# Tuning a minibinder against a leucine-rich repeat domain

The target is an R13L1/DRL21-like LRR repeat region domain-containing protein from Rhynchospora, possibly just one domain of it, and the binder is a helical protein of 66 residues.

Target: MYADSRALSLISDIGQLTDLQELNVFHVRKERGYKITELKNMRMLSGELRIMGIENVSNKEEARDANLTEKKNIDILGLYHEPSNKPDSREILQALQPHPDLKELIISGYEGCSLPEWFQELTSIQKIIVENCPKLESMAGLPPILEKLSIQKCSKELMEQCSEIGAQWLNIKHVQRIFVGEQQIK

Starting binder: SIKERIKLVKEVVEEMLKEVEEEGGEKFSKKQVEKLKKILELTKKPPEKTTPEEVNKIFYLLYNLQ

The two are predicted to dock like this:
């Protein structure tokens, strides 16, 4: 019902508002005027940006055209996936590399088996939340300096491996504070 | 243009609020109605006089209406 509201039509082609500074939430849709590519020229976006509906990104070229690497004023980025059967989840997330000045990253619902390579390029990052990533098998590739890591609602196997005696410990032990589920383990 | 878009926003928001009053408001929550009323307030002055800060506020409210 509310997805068909006249309010939705008012935000079509939002990318034409290139001077817009606050968006907070952007819902990706497959229809023209609502694709992730609307973000391409919105370089003035600042503060927090949560991108919902990443499963509706058609391919890595569309993802790259969002131009998140040029959005230097965004401090907090959230990338949210709903369940899909798309086989290219990692390629799409890899193409959504944000600006290296980013301070907080939330990855939710990601269906890939490994973290994107650009996590290592996040030189200003303070906090990473990885949640509801059912196929994630490894925490390898985290930024070398990170204040807080939260791992929530991932597979039982991955979460159990994120203990001091678990297989993932060498991948996460450098982080200052680590939360797995509701427990702070470091 | 932004001017034309703001004029359209005002018209559509006015229609939505009239429907809320006439139909009992089942389409929109109380928080959504509050946001719609704030958008209407911000669009009362001519679009030519709407500051960039006010434009940002209008579209922030629209995008977060859901």
């Amino acid at each position: 019902m509310y997805a068909d509201s006249r309010a939705l039509s008012l935000i079509s082609d939002i990318g034409q508002l290139t001077d817009l500074q606050e968006l907070n939430v952007f819902h990706v849709r497959k229809e023209r005027g609502y694709k992730i590519t609307e973000l391409k020229n919105m370089r003035m976006l600042s503060g927090e940006l949560r991108i919902m509906g990443i499963e509706n990104v058609s391919n890595k070229e569309e993802a790259r055209d969002a131009n998140l690497t040029e959005k230097k004023n965004i401090d907090i980025l959230g990338l949210y996936h709903e369940p899909s059967n798309k086989p290219d989840s990692r390629e799409i997330l890899q193409a959504l590399q944000p600006h290296p000045d980013l301070k907080e990253l939330i990855i939710s619902g990601y269906e890939g088996c490994s973290l994107p390579e650009w996590f290592q390029e996040l030189t200003s990052i303070q906090k990473i939340i990885v949640e509801n990533c059912p196929k994630l098998e490894s925490m390898a590739g985290l930024p070398p300096i990170l204040e807080k890591l939260s791992i929530q609602k991932c597979s039982k196997e991955l979460m159990e491996q994120c203990s001091e005696i678990g297989a993932q410990w060498l991948n996460i032990k450098h982080v200052q504070r680590i939360f797995v589920g509701e427990q702070q383990i470091k | 243009s932004i001017k034309e878009r703001i004029k359209l926003v005002k018209e559509v928001v006015e229609e939505m609020l009239k429907e809320v009053e006439e139909e009992g408001g089942e389409k929109f929550s109380k928080k959504q109605v509050e946001k719609l009323k704030k958008i209407l307030e911000l669009t009362k002055k001519p679009p030519e006089k709407t500051t960039p800060e006010e434009v940002n506020k209008i579209f922030y409210l629209l995008y977060n209406l859901q």

The starting design sits on the target's N-terminal region, using its first and third helices. Along the first, Leu8, Val9 and Val12 gather around target Leu10, Arg5 hydrogen-bonds to the target backbone, and Glu15 and Glu19 form salt bridges with target Arg6. From the third, Phe59, Leu62 and Tyr63 rest on a hydrophobic patch that includes target Leu10, Ile11, Ile14 and Leu17.

Every structure and binding effect here comes from computation, and none has been measured in a lab. Each mutant is compared with its parent, the best design so far.

## E15Q and E19A

What happens when binder Glu15 becomes glutamine and Glu19 becomes alanine? The mutant underperforms in silico. Both glutamates pair with target Arg6 in the parent, and the neutral replacements leave the binder without a reliable pose. Lost charge pairing is a plausible cause, though the two mutations cannot be separated.

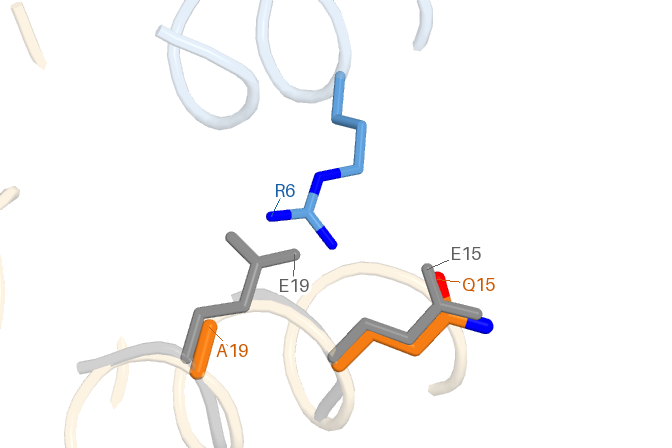
E15Q and E19A beside target Arg6, with old side chains in gray, new ones in orange and target residues in blue. Only one of the repeated predictions is pictured each time, with dashes for its possible hydrogen bonds; a bond that most other predictions lack is treated as absent in the text.

## V9F and E15F

How does phenylalanine fare at both positions 9 and 15? This pair is predicted to destabilize the complex, and no convincing binding mode emerges. A large ring may crowd target Leu10, where Val9 fits, while the other ring cannot replace Glu15's salt bridge to target Arg6.

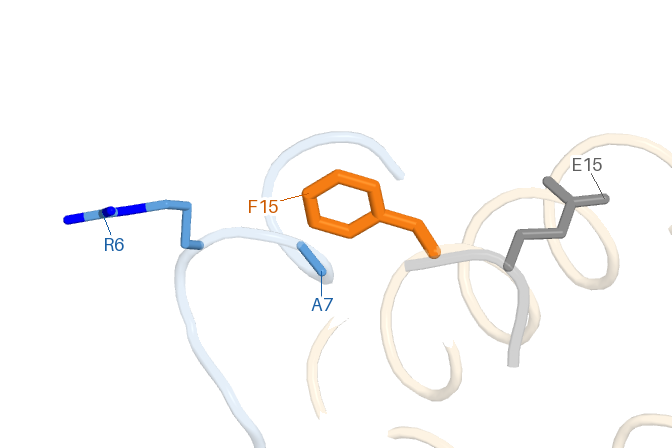
E15F with target Arg6 and Ala7.

## E15Y and Q66N

What about tyrosine at 15 with asparagine at the C-terminus? The design ranks worse, and its placement becomes uncertain. Gln66 only grazes target Tyr2 in the parent, so giving up Glu15's salt bridge seems the likelier cause.

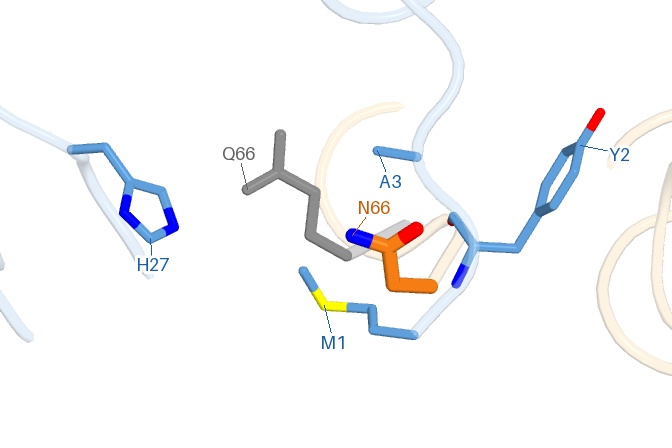
Q66N with target Met1, Tyr2, Ala3 and His27.

## V9Y and N64S

Can the binder take tyrosine at 9 and serine at 64? Together they are expected to reduce affinity, and the model cannot dock the mutant with confidence. Asn64 has no lasting target contact to lose, so suspicion falls on the bulky ring replacing Val9 against target Leu10.

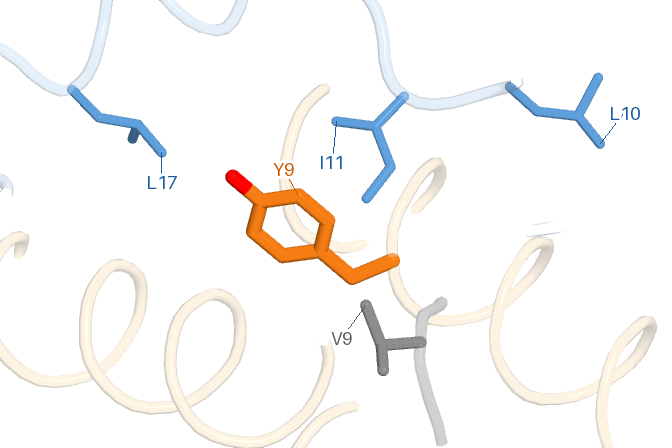
V9Y with target Leu10, Ile11 and Leu17.

## E19D

Does shortening Glu19 to aspartate matter? The ranking hardly moves, and the parent stays. Aspartate keeps the salt bridge to target Arg6, although binder Met16 loses its contact with target Ala7. Either length of acid appears to serve here.

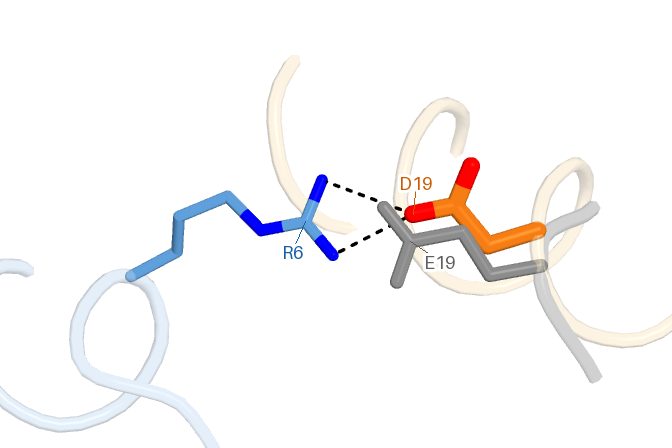
E19D with target Arg6.

## Q32D and Q66V

What do aspartate at 32 and valine at 66 do? The mutant outperforms its parent in silico, and both mutations carry forward. Where Gln66 brushes target Tyr2, valine nestles against target Ala7 and Leu8, while binder Met16 lets go of Ala7. Position 32 makes no steady target contact in either form. A nonpolar side chain meeting a nonpolar surface could explain the gain, but Asp32 may contribute too.

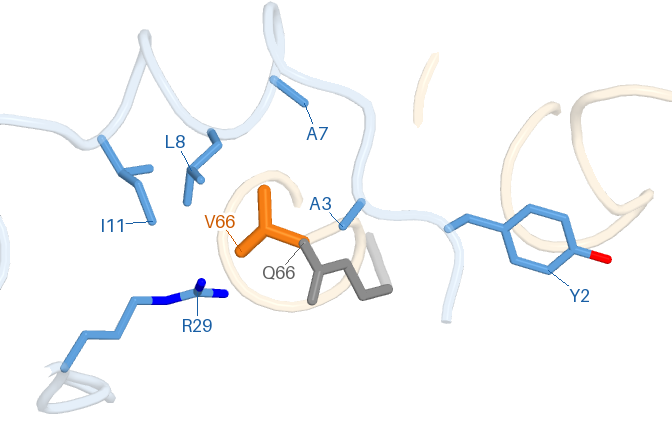
Q66V near target Ala7, Leu8 and Ile11, with the old binder laid onto the new pose.

## F59Y and L65V

What follows from adding a hydroxyl to Phe59 and trimming Leu65 to valine? Affinity is predicted to fall. Tyr59 keeps the contacts with target Ile14 and Leu17 and adds Leu20, while Val65 loses leucine's faint touch on target Tyr2. The contacts alone don't explain the decline, though a hydroxyl may be costly to bury among these hydrocarbon side chains.

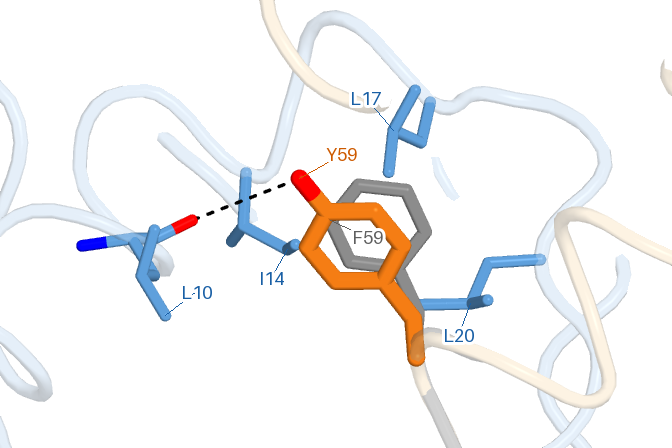
F59Y among target Leu10, Ile14, Leu17 and Leu20, with the old binder overlaid on the new pose.

## M16Q

Can glutamine stand in for Met16? This mutant ranks far worse. Methionine lies against target Asp4, which glutamine scarcely reaches. A potentially repulsive approach between binder Lys27 and target Arg6 also disappears, evidently without compensating. The site seems to favor methionine's flexible, nonpolar chain over an amide of similar length.

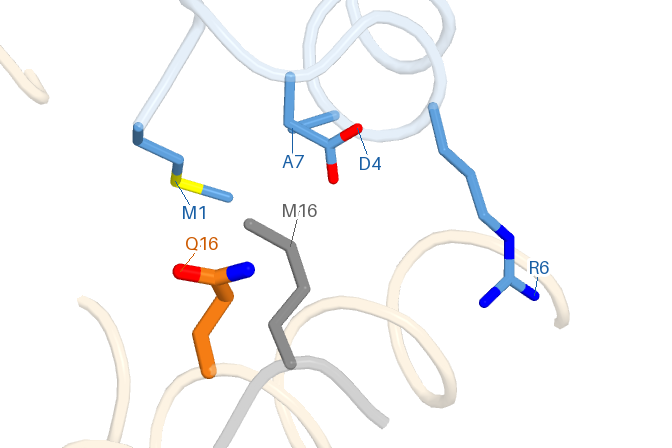
M16Q with target Met1, Asp4, Arg6 and Ala7.

## S29V

And valine for Ser29, in a binder loop? The mutation is predicted to stabilize the complex, and this design becomes the parent. Neither side chain holds a steady contact with the target, but elsewhere binder Pro52 now meets target Gln21. The effect may be indirect, perhaps through the loop's shape or the way the binder seats itself.

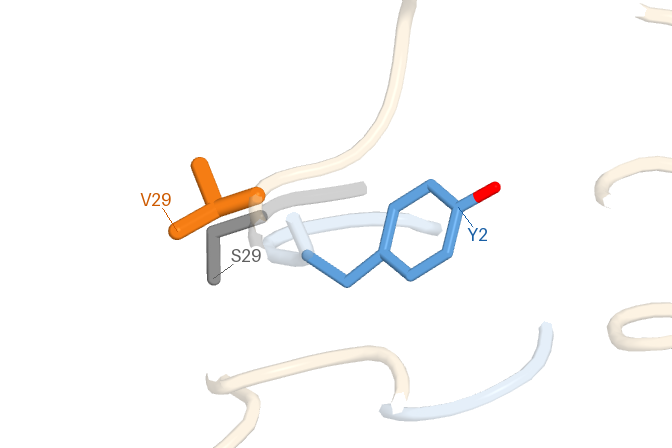
S29V with target Tyr2.

## F59L and L65A

What if Phe59 shrinks to leucine and Leu65 to alanine? The mutant underperforms badly in silico and has no dependable pose. In the parent, Phe59 spans target Ile14, Leu17 and Leu23, and Leu65 makes a backbone-to-backbone hydrogen bond with target Tyr2. Alanine could in principle keep that bond, so lost hydrophobic bulk at one or both sites is the more natural reading.

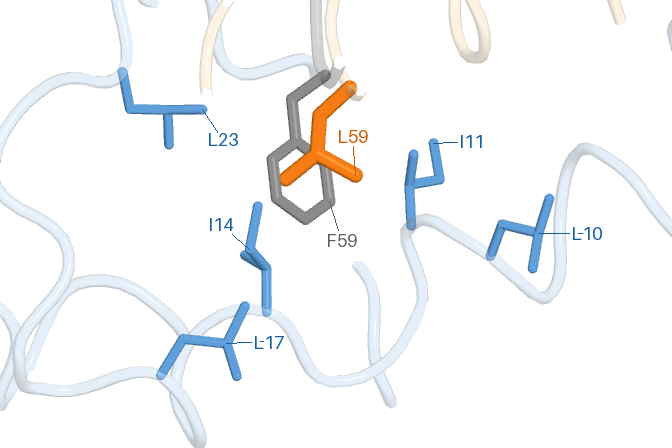
F59L near target Ile14, Leu17 and Leu23, with the mutant laid onto the parent's pose.

## F59M and L65Y

How do methionine at 59 and tyrosine at 65 compare? They are expected to reduce affinity sharply. Of phenylalanine's partners, Met59 retains only target Ile14. Tyr65 rests on target Ala7, but the backbone bond to target Tyr2 is gone, as are the contacts of binder Pro52 with target Gln21 and binder Tyr60 with target Val25. A flat, nonpolar ring probably suits position 59, although every substitution there comes with another at 65.

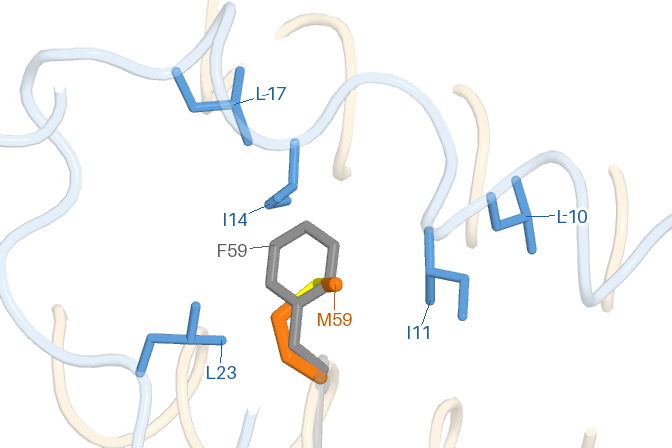
F59M among target Leu10, Ile11, Ile14, Leu17 and Leu23.

## E15Y and F28Y

What comes of tyrosines at both 15 and 28? The pair ranks worse. Glu15 is only lightly in touch with target Arg6 in this parent, and Tyr15 finds no steady partner. Phe28 leans on target Met1 and Tyr2, whereas Tyr28 merely skims target Asp4. Either loss could be responsible.

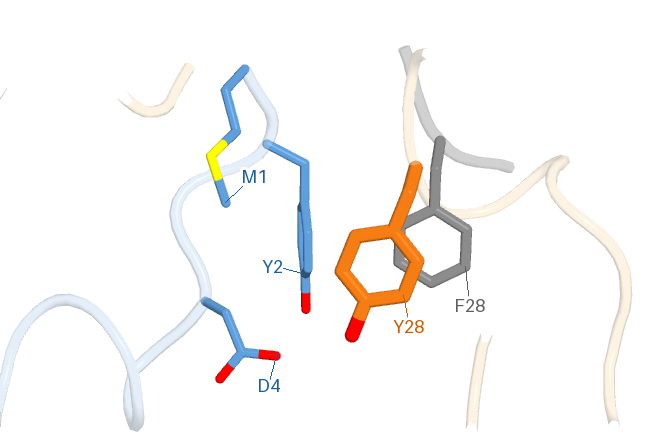
F28Y with target Met1, Tyr2 and Asp4.

## V9P

What does proline do in place of Val9? It is predicted to destabilize the complex severely, leaving no trustworthy pose. Proline lacks the backbone NH that a helix needs, so it probably distorts the first helix just where valine meets target Leu10.

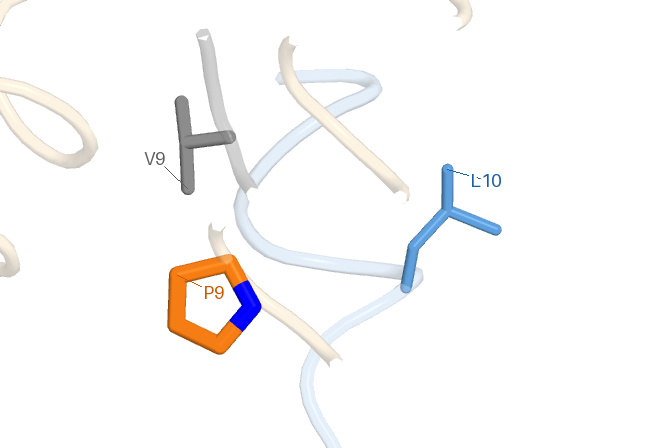
V9P with target Leu10.

## V66Y

How does the C-terminus respond to tyrosine in place of valine? The mutant underperforms in silico. The ring keeps target Leu8 and reaches target Met1 and Ile11, but gives up Ala7. Reaching more residues need not mean a better fit, and compact valine may simply sit more snugly.

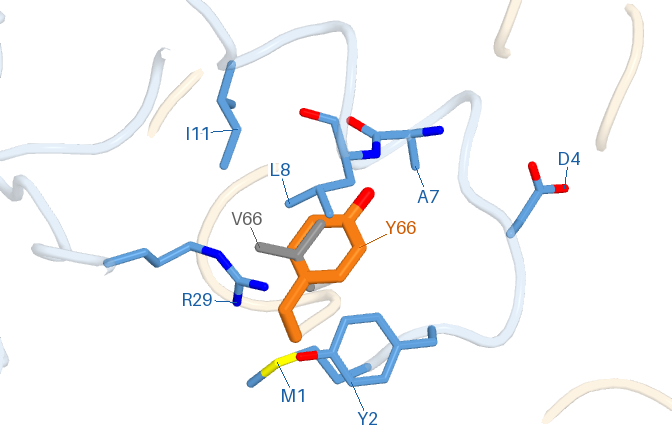
V66Y with target Met1, Ala7, Leu8 and Ile11.

## L8Q and K35L

What happens when binder Leu8 becomes glutamine and Lys35 becomes leucine? The combination is expected to enhance affinity, and both mutations are kept. Gln8 has only a glancing contact with target Leu10, which leucine packs against, and position 35 has no steady target contact before or after. The interface offers no explanation, so the benefit may arise within the binder's own fold.

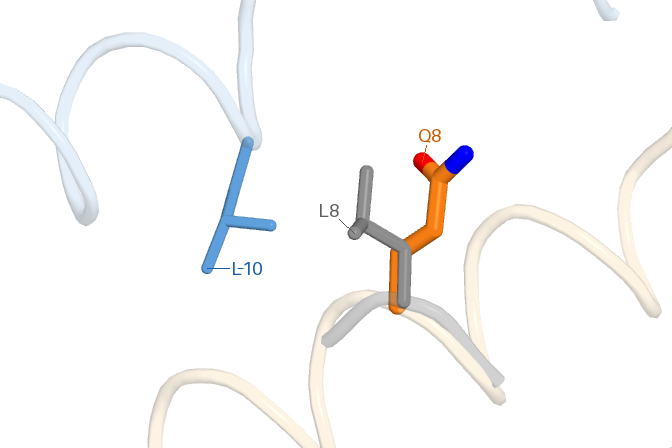
L8Q with target Leu10.

## E19L and Y63M

How does the design handle leucine at 19 and methionine at 63? It ranks much worse. Leu19 escapes a like-charge encounter with target Asp4 but forfeits the salt bridge to target Arg6. Met63 keeps target Ile11, Val25 and Phe26, trading His27 for Leu23.

The wider interface shifts too. Binder Asn56 gains target Gln21 and Phe59 gains target Leu20, while binder Ile2 loses target Asp19 and Leu20, and Met16 loses target Asp4. The missing charge, the missing ring or both may have unsettled the fit.

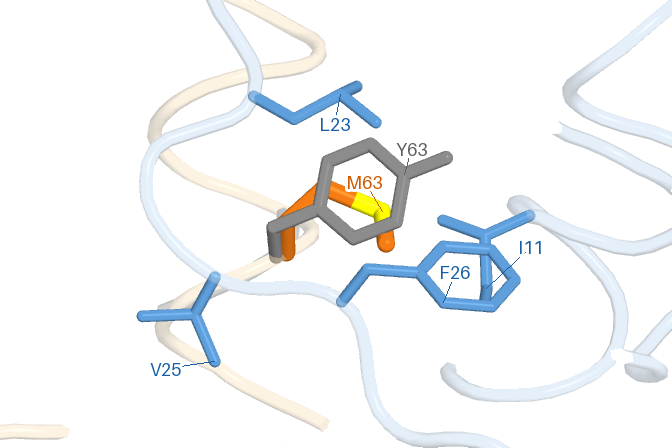
Y63M among target Ile11, Leu23, Val25 and Phe26, with the old binder laid onto the new pose.

## R5S

Can serine replace Arg5? Predicted affinity drops steeply, and the binder's position can no longer be pinned down. Arginine hydrogen-bonds to the backbone of target Leu10 and Ser12 while lying against target Leu17. Serine is presumably too short for either job.

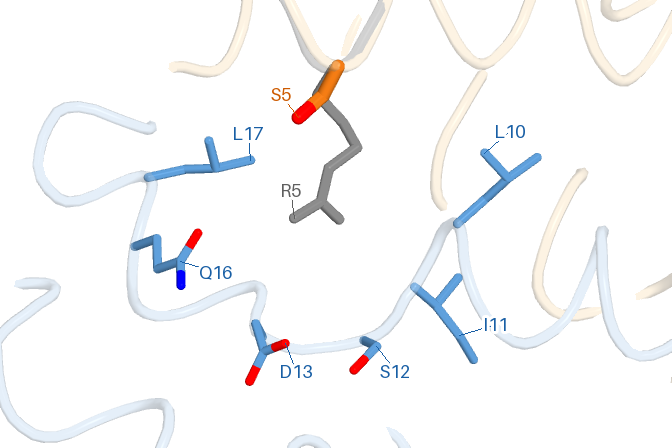
R5S near target Leu10, Ser12 and Leu17, with the mutant overlaid on the parent's pose.

## Y60I

What changes when Tyr60 becomes isoleucine? The mutant performs about as well as the parent in silico and is not adopted. Tyrosine rests on target Val25, while isoleucine only brushes target Asn24 and Val25, suggesting that this ring's contact contributes little.

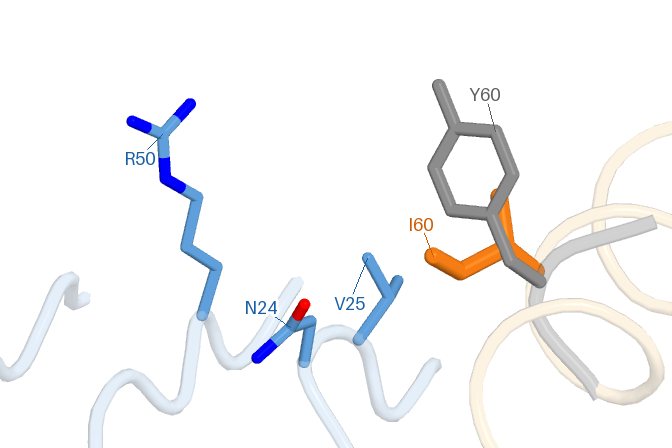
Y60I with target Asn24, Val25 and Arg50.

## The final design

The best design overall carries L8Q, S29V, Q32D, K35L and Q66V. It ranks far better than the start, and its interface is predicted with confidence.

Final binder: SIKERIKQVKEVVEEMLKEVEEEGGEKFVKKDVELLKKILELTKKPPEKTTPEEVNKIFYLLYNLV

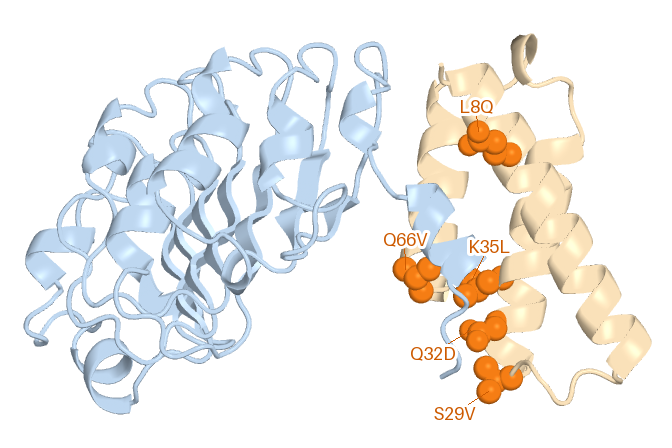
The final complex, with the target in pale blue, the binder in pale orange and side chains that differ from the start as orange spheres.

## What this target wants from a binder

The predictions favor nonpolar side chains on the target's hydrophobic patch, flanked by polar anchors. On the binder's first helix, single mutations make the clearest case for Arg5, which reaches the target backbone, for Met16 against target Asp4 and Ala7, and for a helix-compatible residue at 9. Paired mutations suggest keeping position 9 small, like valine, and keeping acids at 15 and 19 opposite target Arg6, with aspartate acceptable at 19.

On the third helix, the models favor Phe59 over target Ile14, Leu17 and Leu23, and Tyr63 against target Ile11, Val25, Phe26 and His27, along with Leu65 near the terminus and Phe28 in a loop. That evidence also comes from paired mutations. Valine is preferred to tyrosine at 66, beside target Ala7 and Leu8, while position 60 tolerates isoleucine.

The computed results argue against proline or bulky rings at 9, serine at 5, glutamine at 16 and neutralizing the acids that face target Arg6. They also reward looking beyond the contact surface, since S29V improves the ranking without any steady target contact of its own.